# Substitutions in a minibinder against a NusG-like domain

The target was a NusG-like N-terminal domain-containing protein from Alteromonadales.

Target sequence: MLNADNGQWFVLTSKPREEQRAYDNLTMQGYEVFLPKIAQVTKINNRNQIVQKSLFPNYLFIHLDKQVADFNAIRSTRGVGSFVRFGLNHATIDYGIINAIKKRIGCEKQDKTLVELIEYCQGDAVELTEGSFEGLIAIYQAKSGLERSLLMVRMLGQERQVIVKNKKFEKVVR

Starting binder: NLREEVEELMEEIHKKSKDPSLIILLRMIFDALMEKVSGDPDLSDKVKKKFIEYLEEILEEIKQ

The two are predicted to dock like this:
Amino acid sequence: MLNADNGQWFVLTSKPREEQRAYDNLTMQGYEVFLPKIAQVTKINNRNQIVQKSLFPNYLFIHLDKQVADFNAIRSTRGVGSFVRFGLNHATIDYGIINAIKKRIGCEKQDKTLVELIEYCQGDAVELTEGSFEGLIAIYQAKSGLERSLLMVRMLGQERQVIVKNKKFEKVVR
Amino acid sequence: NLREEVEELMEEIHKKSKDPSLIILLRMIFDALMEKVSGDPDLSDKVKKKFIEYLEEILEEIKQ
């Protein structure tokens, strides 16, 4: 197993709706940054649109070697809010979870988006983008049991149906 | 209230699981769910109640 001895993944918050700004500015400074997005079908004026949305609003990830990184410069970058902390320590997230998110959201592949669009246009109770959250839960709990994965899918599935049937959103990319 | 109950359950899971990635993942998922339903207070409460059920099941499994 490859281990990044030189670095860890840290969790940042962004300023509200400035995830892309934080990503762009940090990338321009030479940092390895990950902003997970998913494609969602949104109906605007009775016309379906495919929009990219942050999977975790106001969060993004940065890969840093804690011994050389300038945490203050990162924190003061435009669009960045703060580092997530556990007490005095900067919160990190396991490398395997980062890779699982990248694989599941299909950053390199858009096939799921087309299928979800077709279902949205045809369905009575169309389910939007639940696979991304199912993938996250399944990966985290893959070694301990299937039930936690199914529980999270259950929650998302129930709320998705209610949202689709009962709400019409005017959606803007942010 | 429901938000306070979510926070209490997540704290208890954090203490018992000892997995820092779990609590971060749960917070990000909860925040994403709340953003998705932010325009509908009744739906927001429904989602919180379902998330509480999920957290209680996780906590029960940890105790075993």
């Amino acid at each position: 197993m490859l281990n990044a001895d030189n670095g860890q993944w840290f969790v940042l918050t962004s300023k509200p709706r400035e995830e892309q700004r934080a990503y762009d500015n940090l990338t321009m400074q030479g940092y390895e940054v990950f902003l997970p997005k998913i494609a969602q079908v949104t109906k605007i004026n009775n016309r379906n649109q495919i929009v990219q949305k942050s999977l975790f609003p106001n969060y993004l990830f940065i890969h840093l070697d804690k011994q050389v990184a300038d945490f203050n410069a990162i924190r003061s970058t435009r669009g960045v809010g703060s580092f997530v902390r556990f007490g005095l320590n900067h919160a990190t997230i396991d490398y395997g979870i980062i890779n699982a998110i990248k694989k599941r959201i299909g950053c390199e592949k858009q096939d799921k988006t087309l299928v979800e669009l077709i279902e949205y246009c045809q369905g009575d109770a169309v389910e939007l983008t639940e696979g991304s959250f199912e993938g996250l839960i399944a990966i985290y709990q893959a070694k301990s049991g299937l039930e936690r994965s199914l529980l999270m899918v259950r929650m998302l599935g129930q709320e998705r149906q209610v949202i689709v049937k009962n709400k019409k959103f005017e959606k803007v990319v942010r | 209230n429901l938000r306070e109950e979510v926070e209490e359950l997540m704290e208890e899971i954090h203490k018992k699981s000892k997995d820092p990635s779990l609590i971060i993942l749960l917070r990000m998922i909860f925040d994403a769910l709340m953003e998705k339903v932010s325009g509908d207070p009744d739906l927001s409460d429904k989602v919180k109640k379902k998330f509480i059920e999920y957290l209680e099941e996780i906590l029960e499994e940890i105790k075993q």

All structures and outcomes here are predictions from a structural model, unverified by experiment.

## D to N at position 19, E to Q at position 61

The binder's loop residue D19 had no lasting target contact, while E61, in helix 3, formed a salt bridge with the target's R148. The candidate's predicted affinity roughly equalled that of the starting design, which was kept. In a shifted pose, N19 met the target's R160 and Q61 grazed its R154. The salt bridge was apparently dispensable or compensated.

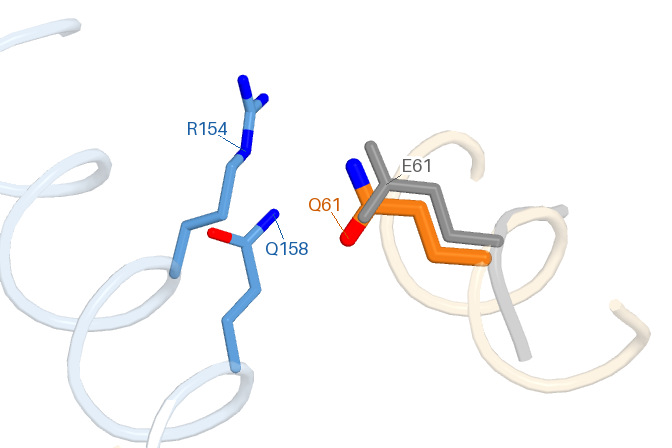
Position 61, with the old E (gray, overlaid on the new pose), the new Q (orange) and target R154 and Q158 (blue). In every panel, a dashed line is a polar contact in that particular model; only those that persist from model to model count as bonds in the text.

## A to E at position 32, V to N at position 47

The binder's A32, in helix 2, brushed the target's L55, F56 and P57; V47, in helix 3, made no regular contact. The modelled complex appeared far less stable than the starting one. No reliable pose emerged, perhaps because charged glutamate suited that nonpolar patch poorly.

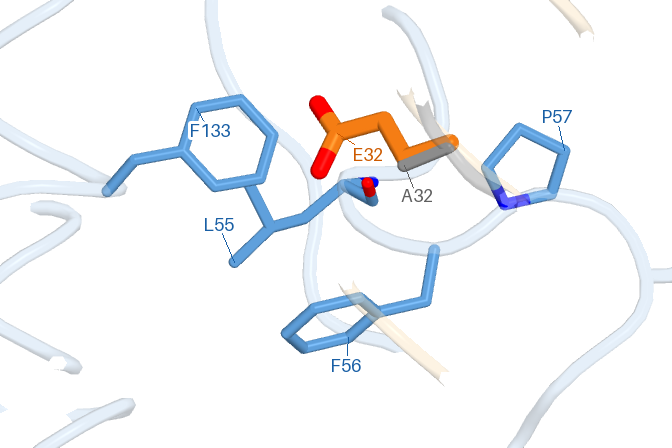
A to E at position 32, overlaid on the earlier pose, with target L55, F56 and P57.

## L to V at position 25, L to Y at position 43, E to N at position 57

The binder's L25 rested against the target's Y140, while L43 and E57 lay outside the interface. The predicted hold was much weaker. The model could not place this candidate convincingly. Valine is shorter than leucine and less suited to helices, though any substitution could have been responsible.

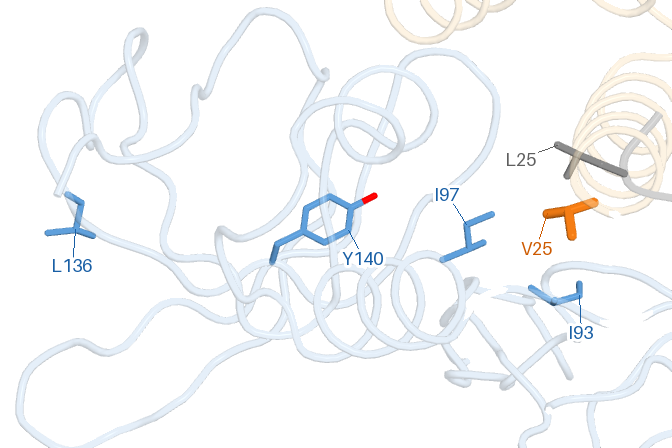
L to V at position 25, with target I93, I97, L136 and Y140.

## M to P at position 28, L to V at position 43

The binder's M28 nestled among the target's aromatic F56, Y59 and F61; L43 lacked a target partner. Predicted affinity trailed far behind the starting design's. No dependable pose remained. Proline, which cannot donate a backbone hydrogen bond, probably disrupted helix 2.

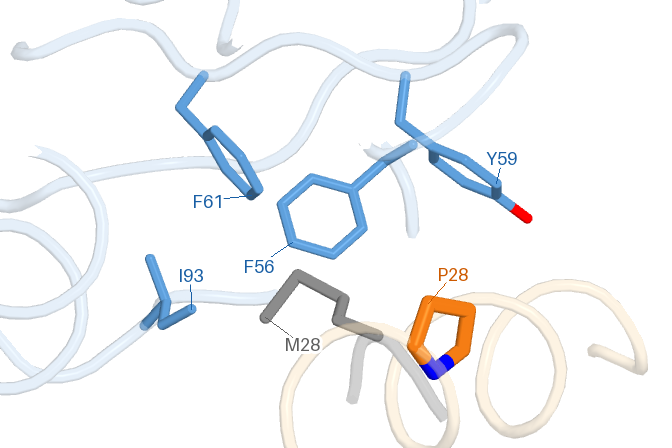
M to P at position 28, with target F56, Y59 and F61.

## H to Y at position 14, E to Y at position 35

The binder's H14, in helix 1, touched the target's F86, and E35, in helix 2, touched its P57. The modelled complex appeared more stable, making this the best design so far. Both tyrosines kept those partners, plausibly offering broader nonpolar faces. As the pose shifted, binder M28 reached target V11, and binder S21 gained another hydrogen bond to target D94. Neither substitution was tested alone.

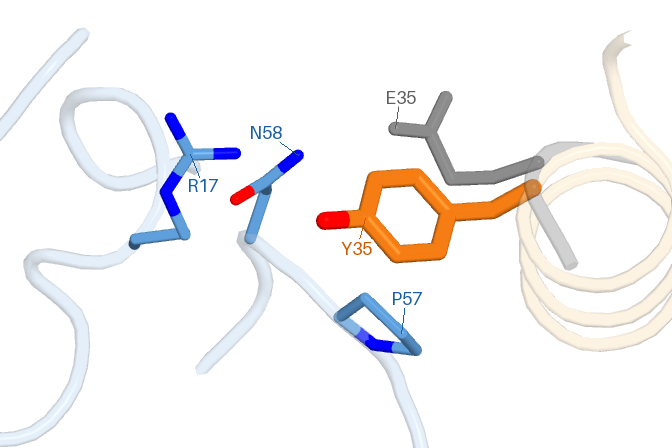
E to Y at position 35, old binder overlaid on the new pose, with target R17, P57 and N58.

## I to V at position 23, L to W at position 26

The binder's I23 leaned on the target's F86; L26 had no regular partner. The predicted hold was weaker than in the best design so far. V23 retained its contact and W26 hydrogen-bonded to target S149. However, the pose moved, costing binder P20 its contact with F86 and binder S21 a hydrogen bond, losses that may have outweighed the gain.

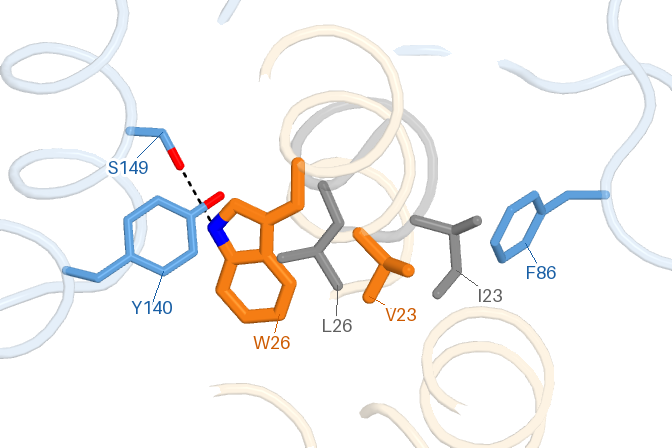
I to V at position 23 and L to W at position 26, old binder overlaid on the new pose, with target F86, Y140 and S149.

## D to W at position 19, S to N at position 21

The binder's D19 sat near the target's like-charged D94, while S21 touched target I93 and made two hydrogen bonds to D94. Predicted affinity fell well below that of the best design so far. W19 found no partner; N21 added target I97 but kept only the bond to D94's backbone. Binder M28 also lost target V11, so poorer seating may have outweighed any relief of repulsion.

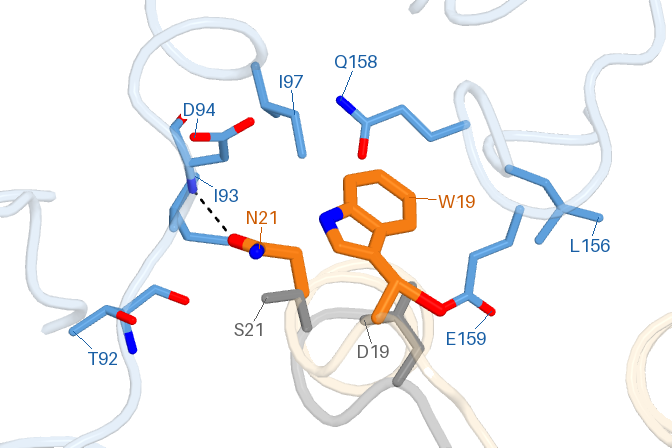
D to W at position 19 and S to N at position 21, with target I93, D94 and I97.

## M to F at position 28, Y to E at position 54

The binder's M28 contacted the target's V11, F56, Y59 and F61, whereas Y54 only skimmed its L150 and R154. The modelled complex appeared much less stable. No trustworthy pose was found. A rigid ring may not have fitted where flexible methionine did, although the glutamate could also have mattered.

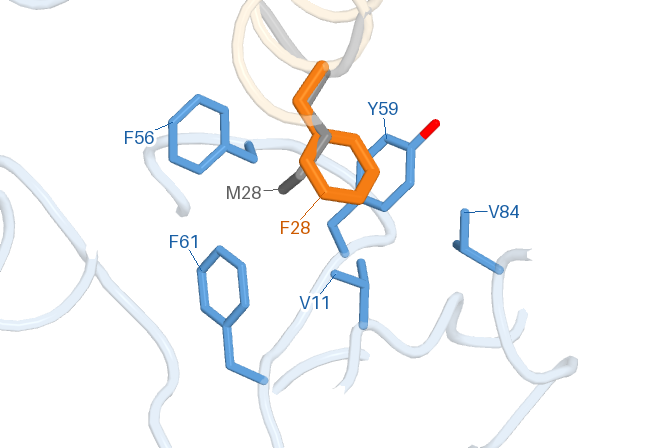
M to F at position 28, overlaid on the earlier pose, with target V11, F56, Y59 and F61.

## I to S at position 29, F to L at position 51

The binder's I29 lightly touched the target's F56; F51 lay outside the interface. The predicted hold was far weaker. S29 grazed target F56 and L136, and the shifted pose separated binder M28 from target V11. Shrinking both side chains may have removed hydrophobic support for the binder's helices.

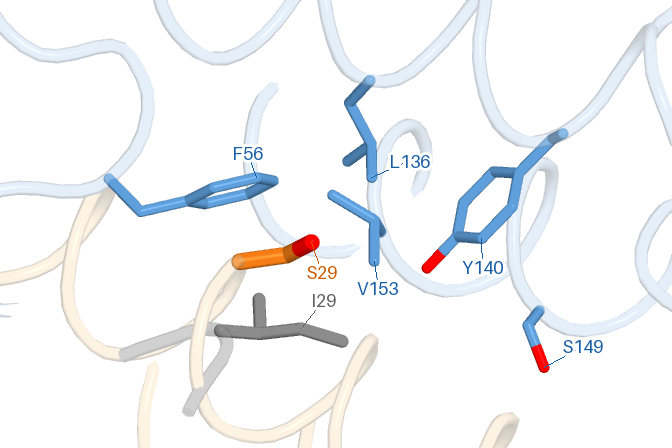
I to S at position 29, with target F56, L136 and S149.

## D to E at position 31, L to A at position 43, Y to R at position 54

The binder's D31 lay against the target's Y59 and hydrogen-bonded to it. L43 had no target partner, and Y54 brushed target L150 and R154. Predicted affinity trailed the best design so far by a wide margin. The binder adopted another pose, with none of the new residues engaged. Glutamate's extra length may have spoiled the hydrogen bond, or alanine loosened the fold.

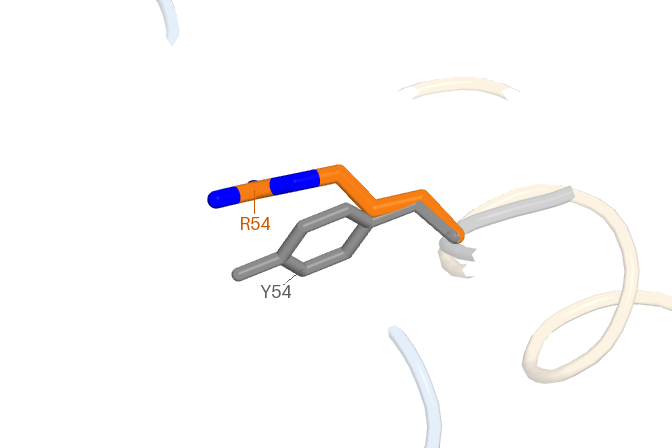
Y to R at position 54, old binder overlaid on the new pose, with no target residue near enough to draw.

## D to G at position 19, L to K at position 26, M to P at position 28

The binder's D19 neighbored the target's D94, L26 lacked a partner, and M28 occupied the target's aromatic patch. The modelled complex appeared far less stable. Its pose was unresolved, again consistent with proline distorting helix 2.

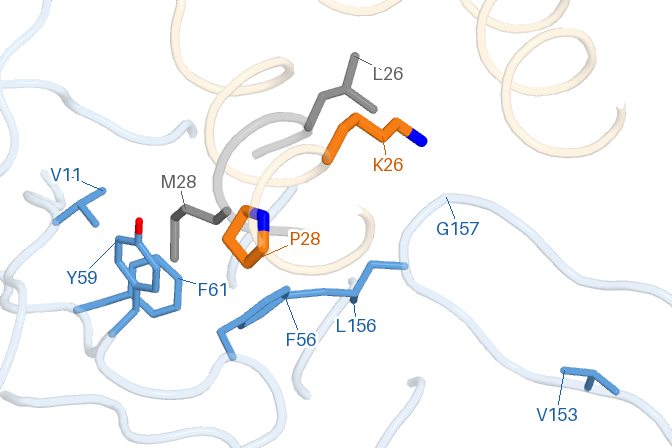
L to K at position 26 and M to P at position 28, with target F56, Y59, F61 and V153.

## I to T at position 23, L to F at position 33, F to L at position 51

Of these binder residues, only I23 consistently touched the target, at F86. The predicted hold weakened. T23 kept that contact and F33 reached target F133, but binder M28 slipped away from target V11. Threonine's smaller, more polar surface may have covered F86 less well.

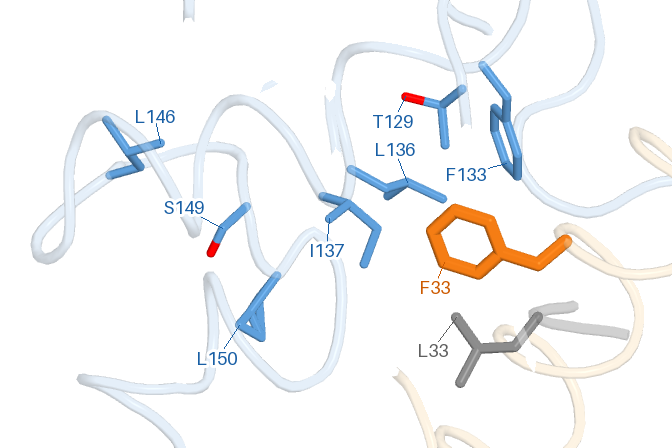
L to F at position 33, with target F133, L136 and I137.

## A to Q at position 32, L to F at position 33, Q to V at position 64

The binder's A32 sat against the target's F56; L33 and terminal Q64 had no lasting contacts. Predicted affinity was much lower. Q32 met target P57 instead, F33 met target G145 and L146, and V64 stayed unengaged. The two bulkier neighbors may have displaced helix 2, since binder S21 lost a hydrogen bond and binder M28 lost target V11.

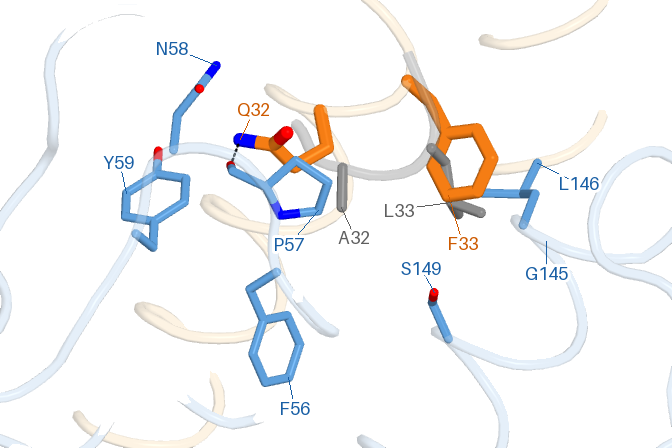
A to Q at position 32 and L to F at position 33, with target F56, P57, G145 and L146.

## K to D at position 36, K to E at position 50, I to V at position 58

None of these binder residues, K36 in helix 2 and the others in helix 3, steadily touched the target. The modelled complex appeared more stable, and this became the best design so far. D36 and E50 merely grazed target G145 and L150, respectively, and V58 remained unengaged. The benefit may have been indirect: the shifted pose brought binder L25, L33 and Y54 against target I97, S149 and V153, respectively.

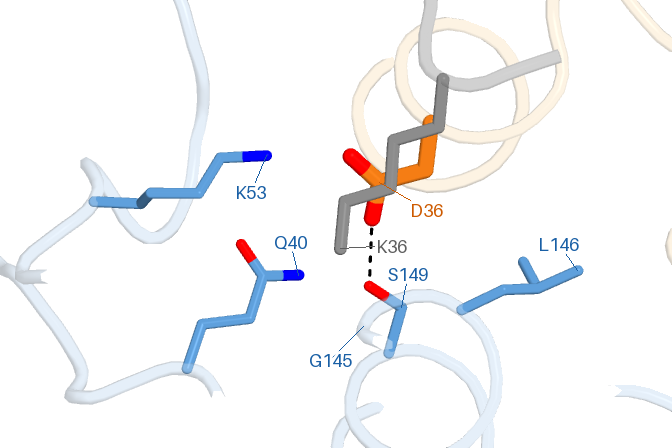
K to D at position 36, with target K53, G145 and L146.

## L to D at position 22, I to L at position 29

The binder's L22 skimmed the target's R160, and I29 rested on its L156. The predicted hold was weaker than in the best design so far. D22 formed a salt bridge with R160, while L29 moved to target M152 and V153. These reasonable-looking contacts did not explain the decline.

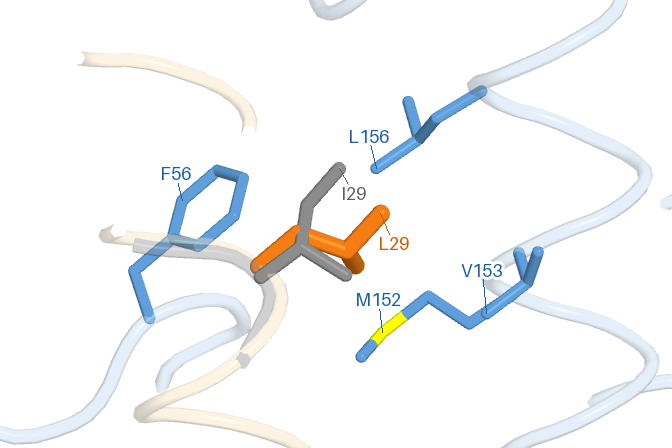
I to L at position 29, with target M152, V153 and L156.

## I to D at position 29, Y to L at position 35

The binder's I29 contacted the target's L156, and Y35 covered its P57. Predicted affinity dropped sharply. L35 kept P57, but D29 turned to target S149, and binder M28 and A32 lost target V11 and F56, respectively. A charge was probably costly in these largely hydrophobic surroundings.

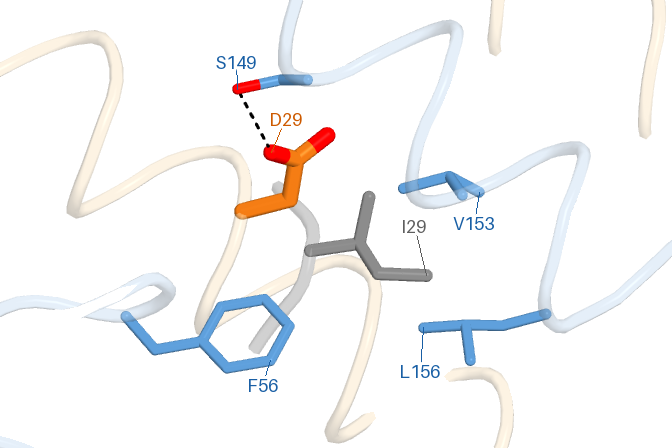
I to D at position 29, with target F56, S149, V153 and L156.

## E to K at position 11, A to T at position 32, Y to F at position 54

The binder's E11 lay outside the interface, A32 touched the target's F56, and Y54 touched its V153. The modelled complex appeared about as stable as the best design so far, which was retained. T32 moved to target P57, while K11 and F54 had no regular partners. Position 32 apparently had room for a modest enlargement.

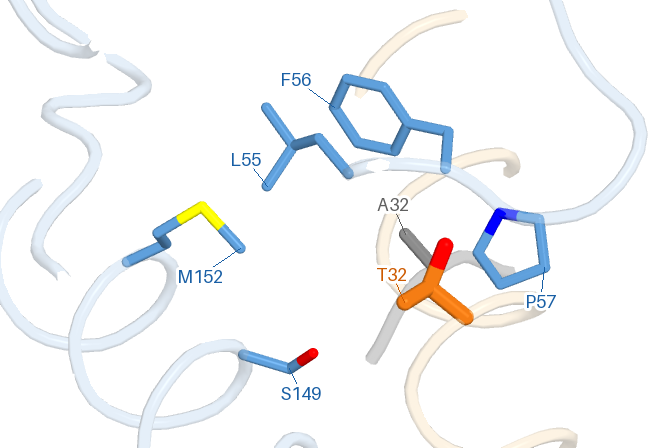
A to T at position 32, with target L55, F56 and P57.

## L to I at position 22, I to N at position 24, M to G at position 28

The binder's L22 brushed the target's R160, I24 lay against its F86, A91 and I93, and M28 filled its aromatic patch. The predicted hold was far weaker. In a different pose, I22 met F86, N24 lost its partners and G28 only grazed target F56. Removing two hydrophobic anchors probably undid the original fit.

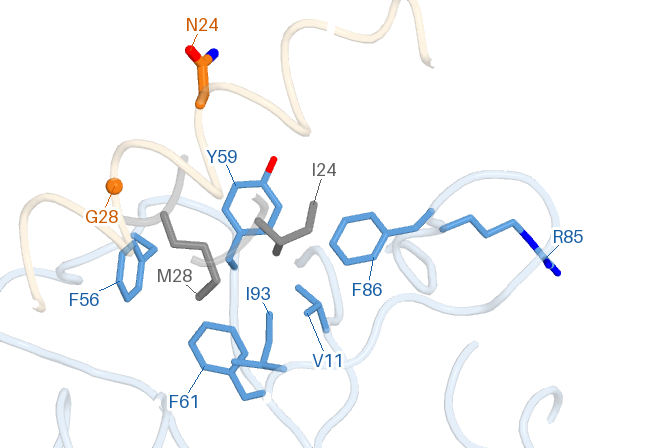
I to N at position 24 and M to G at position 28, with target F56, Y59, F86 and I93.

## Y to N at position 54, E to D at position 57

The binder's Y54 touched the target's V153, while E57 had no partner. Predicted affinity approximately equalled that of the best design so far, which stayed in place. Neither new residue engaged the target, suggesting that the tyrosine's contact contributed little.

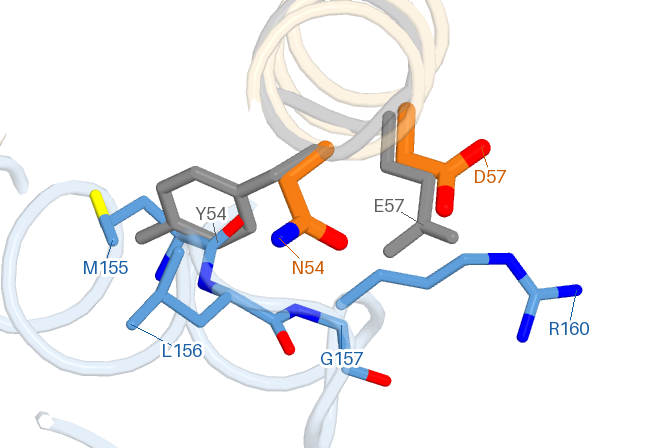
Y to N at position 54 and E to D at position 57, old binder overlaid on the new pose, with target M155, L156 and R160.

## The final design

The overall best carried H to Y at position 14, E to Y at position 35, K to D at position 36, K to E at position 50 and I to V at position 58. It was predicted to bind far better than the starting design, with a confidently modelled interface.

Final binder: NLREEVEELMEEIYKKSKDPSLIILLRMIFDALMYDVSGDPDLSDKVKKEFIEYLEEVLEEIKQ

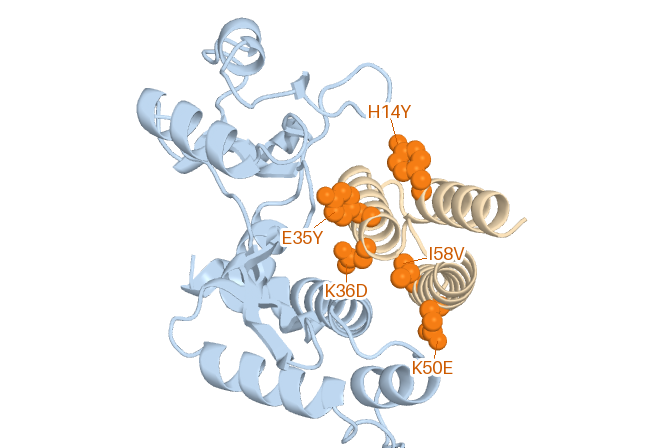
The final complex, with the target pale blue, the binder pale orange and substituted side chains as orange spheres.

## What this target wants from a binder

The predictions favored an intact helix 2 presenting hydrophobic side chains: flexible M28 against the target's V11, F56, Y59 and F61; I23 and I24 around its F86; and L25 and I29 against its I97 and L156. Binder Y14 and Y35 flanked these, covering target F86 and P57. Short polar binder residues supplied hydrogen bonds, S21 to target D94's backbone and D31 to target Y59.

Binder position 32 seemed to need a small side chain, while position 54 tolerated F or N. The predictions disfavored replacing M28, putting polar residues at positions 24 or 29, and sacrificing central packing for new peripheral contacts. Because substitutions always came in groups, each single-position preference remains an inference.